Side-chain substitutions in a minibinder against a Spirosoma mannitol dehydrogenase C-terminal domain-containing protein

The binder covers a largely helical surface of its target, a mannitol dehydrogenase C-terminal domain-containing protein from Spirosoma. Nonpolar side chains on this surface sit among polar and acidic ones, with loops along the edges. The binder has 69 residues and meets the target with its first two helices. All structures and substitution effects here are computed predictions, not measurements.

Target sequence: MQTNNSQEVFNALPMMLAYPAFLAGYRTVDEALNDHLFSNYLTTFIEQDVMPFVESEESPSQHDARSQWRGRFSTPTLSDPLINVCFDGASKLPSLILPTLCDLLDQNRDIQRMAFLLAAYGHYLSANTDDTGASYEPNDTHLHQHDWAKVNSEDVVALLEISTMATARLHTYSHFVAMYKSYRTQIAKYGVVFLLKQMAYNRLAM

Starting binder: MTEKEKKFARLYEIAVEFYEEQMRDAADDGQRRYARRIFDFAVDQFKTNVGAEKFDAIARNFERERGRR

The two are predicted to dock like this:
Amino acid sequence: MQTNNSQEVFNALPMMLAYPAFLAGYRTVDEALNDHLFSNYLTTFIEQDVMPFVESEESPSQHDARSQWRGRFSTPTLSDPLINVCFDGASKLPSLILPTLCDLLDQNRDIQRMAFLLAAYGHYLSANTDDTGASYEPNDTHLHQHDWAKVNSEDVVALLEISTMATARLHTYSHFVAMYKSYRTQIAKYGVVFLLKQMAYNRLAM
Amino acid sequence: MTEKEKKFARLYEIAVEFYEEQMRDAADDGQRRYARRIFDFAVDQFKTNVGAEKFDAIARNFERERGRR
Repeated sequence: MQTNNSQEVFNALPMMLAYPAFLAGYRTVDEALNDHLFSNYLTTFIEQDVMPFVESEESPSQHDARSQWRGRFSTPTLSDPLINVCFDGASKLPSLILPTLCDLLDQNRDIQRMAFLLAAYGHYLSANTDDTGASYEPNDTHLHQHDWAKVNSEDVVALLEISTMATARLHTYSHFVAMYKSYRTQIAKYGVVFLLKQMAYNRLAM
Repeated sequence: MTEKEKKFARLYEIAVEFYEEQMRDAADDGQRRYARRIFDFAVDQFKTNVGAEKFDAIARNFERERGRR
């Protein structure tokens, strides 16, 4: 069976959810999906970030390009405990999320959900407490000493240059960086649920 | 079928293949339940976007095509 992009889309759904849901205080994927803010966020991801790039007929060259990213890191195992989905984001995000983000950037499409996800990831790695005040310890086998220095930098943009993501050169996209920085500030100040409500409101106002 | 509906038919095929792969690879019942939860979420998205009647037709056609192989 030749279904080149099949695992990529639905493997990405848990990653889109993981850091925001964990920071909101959820500990299982099932709990988070029962919350309409999170299920609608995933719905919007499919409709706006995935759908434009789905083709009725898939070409082998598209498969090869995306498989190259996945082949570099271990394929994530699906897991209901969110702490396991959050684990090792430095390897999972390049294989599961960066291809979609790069496609959106290349076509000048809305990148707000991608900026929010990376902002939540950066906050998750550096804060050590979720939005409810509960403590946790982030763990990652692909963040080395130099990467952790970037994670803990006062300049939140440094996260975008950790070794596993640096080749995407996300820091050169000024609109993406501006939105990412804004989300980092708002997550630290108001938490992720505030932003999810704002994103839901803005979608309805459109 | 509209182009949007063709894309959702393709996404449904991908969702079924994803689900079957996860069920084959699952190490325990927890992973099986999780795979089912993600698949059910995907099905609900497709129904919302194309309507339940068209979704049912797309799904039946996909199963018929696979049964011939």

Each variant is made from, and compared with, the parent sequence, meaning the best design up to that point. Substitutions are always in the binder.

1. Lys4Ile+Lys7Arg is predicted to weaken binding. In helix 1, binder Lys7 lies against target Met51 and Val54 and hydrogen-bonds to the Met51 backbone, whereas arginine only grazes Met51. Binder position 4 loses its faint contact with Met51, and binder Glu3 loses its hydrogen bond to target Ser56. The two substitutions cannot be judged separately.

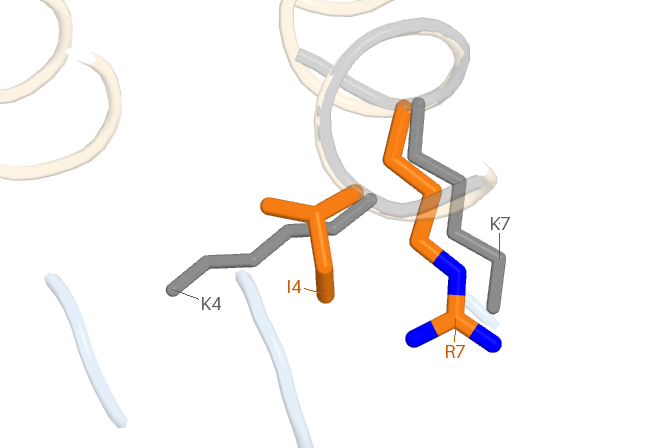
Lys4Ile+Lys7Arg with the old binder overlaid on the new pose, old side chains gray and new ones orange; target residues, blue in other close-ups, are too distant to appear. Dashes in these pictures mark polar contacts in a single prediction; a bond that most other predictions lack is treated as absent in the text.

2. With Arg37Glu+Asn49Asp, predicted binding is greatly reduced. In helix 2, binder Arg37 forms a salt bridge with target Asp30, hydrogen-bonds to Asn34 and touches Leu33, while binder Asn49 hydrogen-bonds to target Glu47. These contacts vanish and the binder docks differently. Placing two carboxylates opposite acidic target residues probably causes repulsion, though either could dominate.

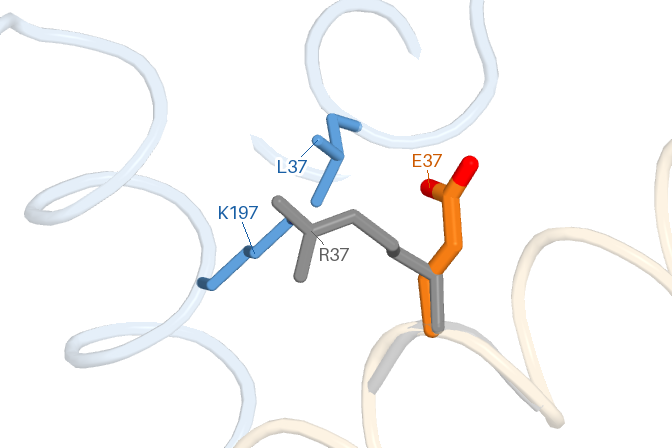
Arg37Glu with target Leu37 and Lys197, the old binder overlaid on the new pose.

3. Arg10Glu is predicted to impair binding. This helix 1 position keeps its contact with target Val54 and adds one with Glu55. A likely cost is the negative charge now placed beside an acidic target loop.

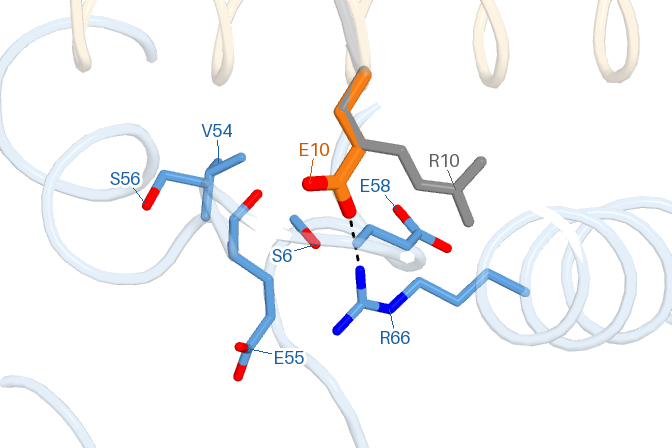
Arg10Glu near target Val54, Glu55 and Glu58, the old binder overlaid on the new pose.

4. Ile38Arg makes the design far less likely to bind, by the model. The helix 2 isoleucine lightly brushes target Phe10, Leu13, Val29 and Leu33, all nonpolar. The variant cannot be placed reliably on the target, so its contacts are unknown, but a long, charged side chain presumably fits this environment poorly.

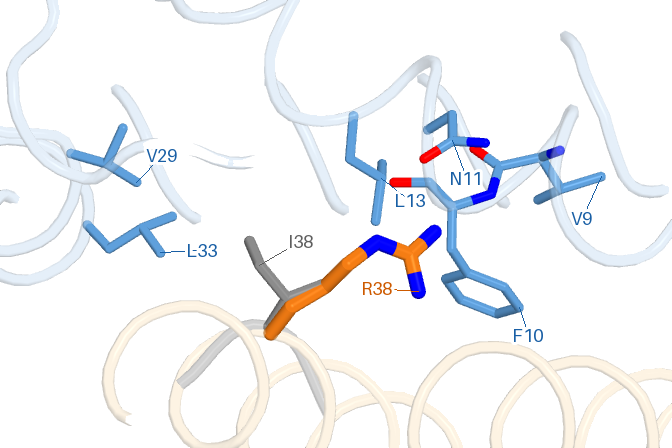
Ile38Arg overlaid on the earlier pose, with target Phe10, Leu13, Val29 and Leu33.

5. Arg10Gln is predicted to diminish binding. Arginine rests against target Val54, while glutamine only skims Val54 and Glu55. Since a neutral replacement also falls short, repulsion alone is unlikely to explain this position. Arginine's length or positive charge may be useful near this loop.

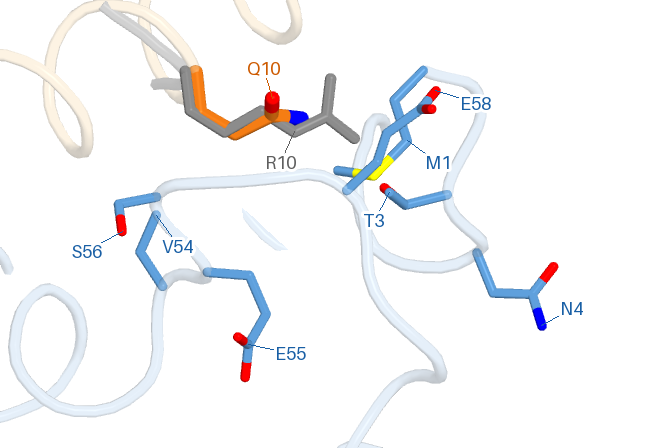
Arg10Gln with target residues including Val54, Glu55, Ser56 and Glu58.

6. Ala15Ile+Arg37Val is predicted to weaken binding sharply. In the parent sequence, binder Ala15 on helix 1 contacts target Phe10, and binder Arg37 engages target Asp30, Leu33 and Asn34. No dependable binding arrangement emerges for the variant. Valine cannot make arginine's polar bonds and isoleucine may crowd Phe10, but their individual costs are unresolved.

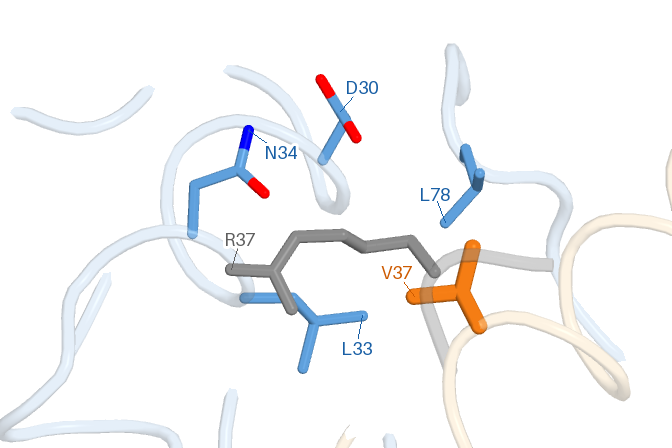
Arg37Val with target Asp30, Leu33, Asn34 and Leu78.

7. Asn49Ile is predicted to strengthen binding greatly. The helix 2 asparagine's hydrogen bond to target Glu47 gives way to packing against Thr43, Ile46 and Glu47, suggesting that this patch suits a nonpolar partner. Helix 1 contacts also adjust: binder Lys7 moves its hydrogen bond from the backbone of target Met51 to that of Pro52, and binder Leu11 trades target Val54 for Phe10. This variant becomes the parent sequence.

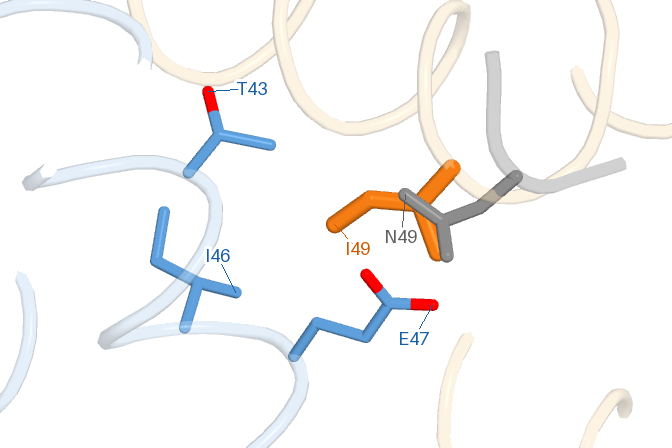
Asn49Ile with target Thr43, Ile46 and Glu47.

8. Ala42Tyr reduces predicted binding. The helix 2 alanine touches target Phe10; tyrosine also reaches Leu13 and Ile46 and hydrogen-bonds to the Val9 backbone. Elsewhere, however, target Leu78 loses its backbone hydrogen bond with binder Gly30 and its contact with binder Arg33. The bulky ring may gain local contacts at the expense of how the rest of the binder sits.

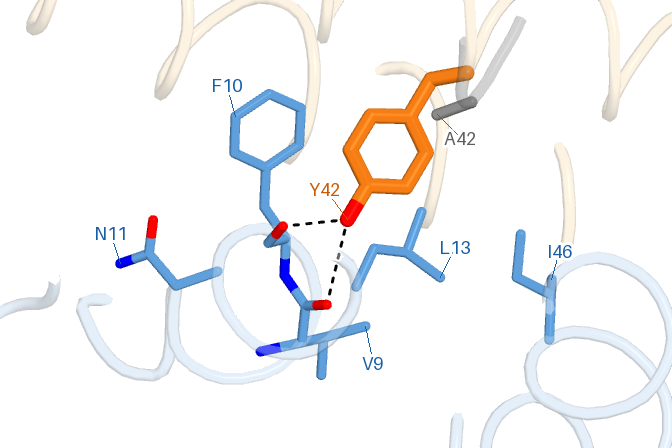
Ala42Tyr with target Val9, Phe10, Leu13 and Ile46.

9. With Ala42Ser, predicted binding is essentially unchanged. Serine meets target Phe10 as alanine does, and its hydroxyl gains no hydrogen bond to the target. Taken with the tyrosine result, this suggests that small size matters most here. The parent sequence keeps alanine.

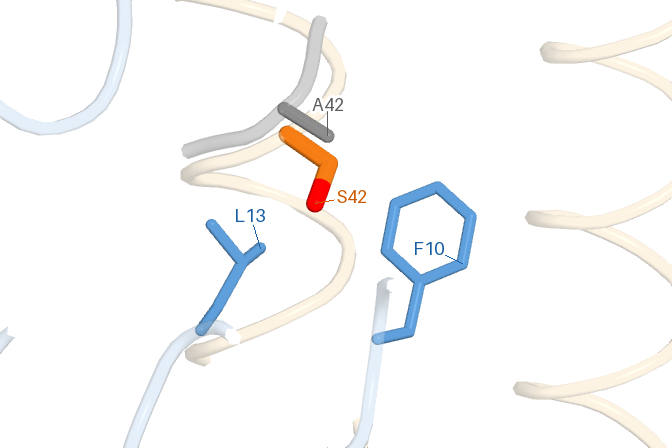
Ala42Ser with target Phe10 and Leu13.

10. Lys7Phe is predicted to impair binding severely. Lysine lies along target Met51 and Val54 and donates a hydrogen bond to the Pro52 backbone. The ring cannot make that bond and settles instead against target Ile46, Glu47 and Met51. The pose shifts, separating binder Phe8 from target Met51 and binder Arg10 from target Val54 and Glu58.

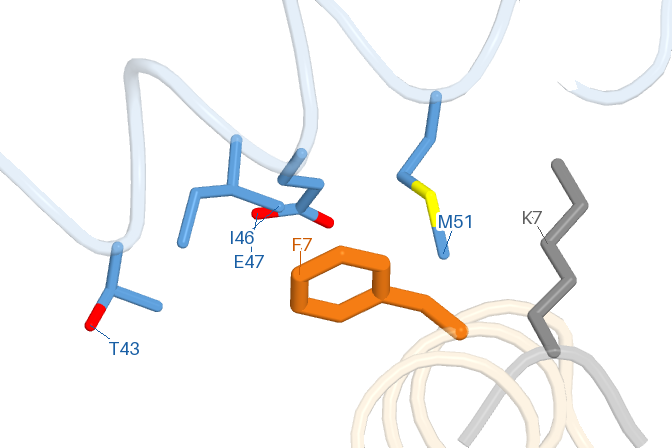
Lys7Phe with target Thr43, Ile46, Glu47 and Met51, the old binder overlaid on the new pose.

11. Gln31Lys leaves the design less likely to bind, by the model. This helix 2 position keeps its hydrogen bond to the target Thr75 backbone, but its packing moves from Thr75 to Thr77. Binder Gly30 and Arg33 lose their hold on target Leu78, and binder Phe18 leaves target Asn11. These indirect losses may account for the decline.

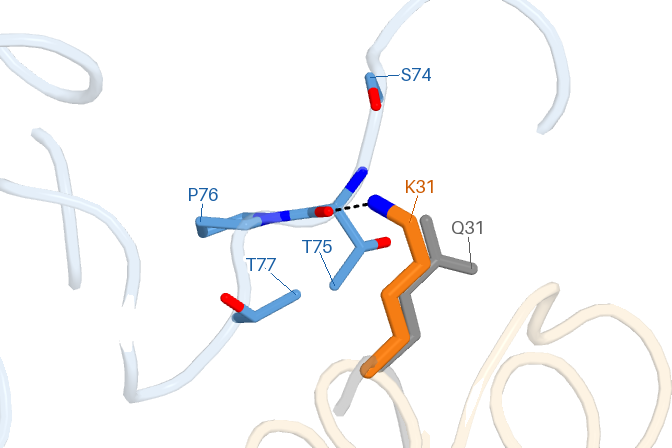
Gln31Lys with target Ser74, Thr75, Pro76 and Thr77.

12. Lys7Ile greatly diminishes predicted binding. Isoleucine still contacts target Met51 and Val54, and adds Glu55, but the hydrogen bond to the Pro52 backbone is gone. Other contacts are both gained and lost. Arginine, phenylalanine and isoleucine all lack lysine's bond to the target backbone, which suggests that packing alone is insufficient at this position.

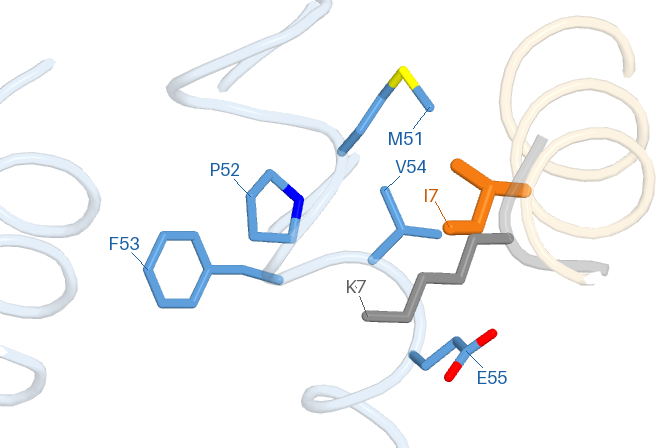
Lys7Ile with target Met51, Pro52, Val54 and Glu55.

13. Gln45Ser is predicted to improve binding. On helix 2, serine preserves both the hydrogen bond and the packing with target Thr43. Binder Thr48 now reaches Thr43 too, although binder Phe18 loses contact with target Asn11. The shorter side chain may let the helices sit closer together. Serine is carried forward alongside binder Ile49.

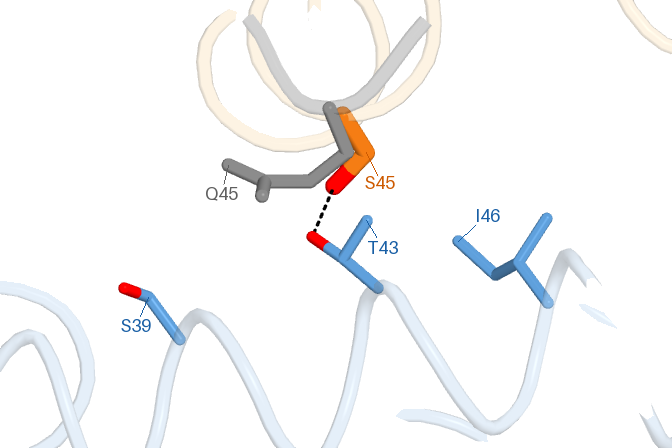
Gln45Ser with target Ser39, Thr43 and Ile46.

14. Phe8Val+Ser45Ala is predicted to boost binding. Valine on helix 1 keeps the contact with target Met51, and alanine stays against target Thr43 without a hydrogen bond. Binder Lys4 gains a salt bridge to target Glu47, binder Lys6 reaches target Ser56, and binder Lys7 regains its bond to the Met51 backbone, while polar links to target Arg70 and Thr75 are lost. Smaller side chains may allow a snugger fit, but neither substitution can be credited alone. Both enter the parent sequence.

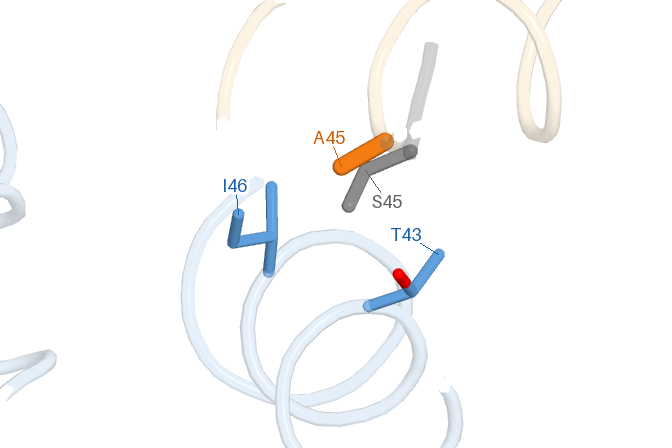
Ser45Ala with target Thr43 and Ile46.

15. With Ile49Arg, predicted binding falls steeply. Isoleucine by now touches target Thr43, Ile46, Glu47 and Met51, of which arginine retains only Glu47, without forming a salt bridge. Binder Lys4 loses its own salt bridge to Glu47, and both it and binder Val8 leave target Met51. A complementary charge apparently cannot replace the nonpolar packing here.

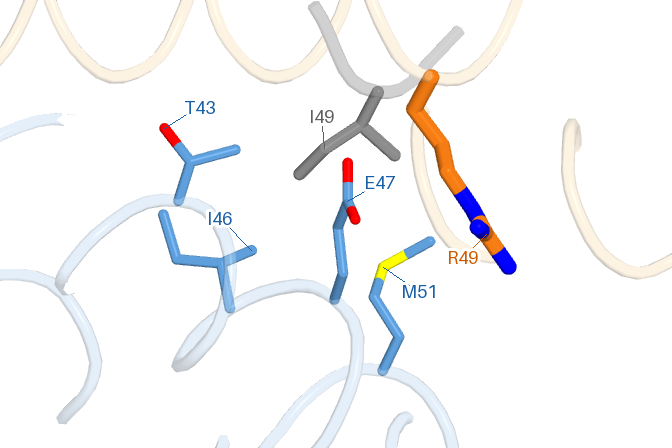
Ile49Arg with target Thr43, Ile46, Glu47 and Met51.

The best design overall is variant 14, which carries Phe8Val+Gln45Ala+Asn49Ile relative to the start. It is predicted to bind far better than the starting binder, and its interface is modelled with confidence.

Final binder: MTEKEKKVARLYEIAVEFYEEQMRDAADDGQRRYARRIFDFAVDAFKTIVGAEKFDAIARNFERERGRR

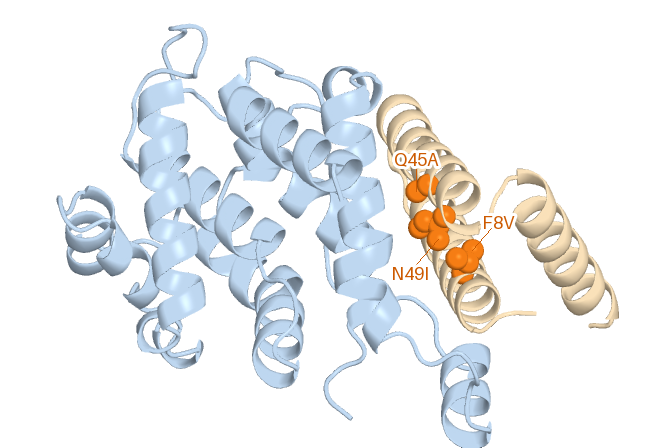
The final complex, with the target pale blue, the binder pale orange and the side chains that differ from the start as orange spheres.

For this target, the predictions favor a nonpolar center with specific polar contacts around it. The clearest gain comes from isoleucine at binder position 49, facing target Thr43, Ile46, Glu47 and Met51. Target Phe10 is covered by binder Ile14, Ala15, Phe18, Ala42 and Phe46, though most of these were not varied individually. Small side chains, alanine or serine, suit binder positions 42 and 45, and valine is favored at position 8 when paired with alanine at 45.

Around that center, the predictions favor binder Lys7 for bonding to the backbone of target Met51 and Pro52, binder Arg10 beside target Val54, and glutamine over lysine at binder position 31. Binder Arg37 opposite target Asp30 also looks worth keeping, although it was only replaced in double substitutions. The changes to avoid in the binder, by the model, are a charged residue at 49, arginine at 38, a bulky ring at 42, a nonpolar replacement for Lys7, and acidic side chains facing the target's acidic patches.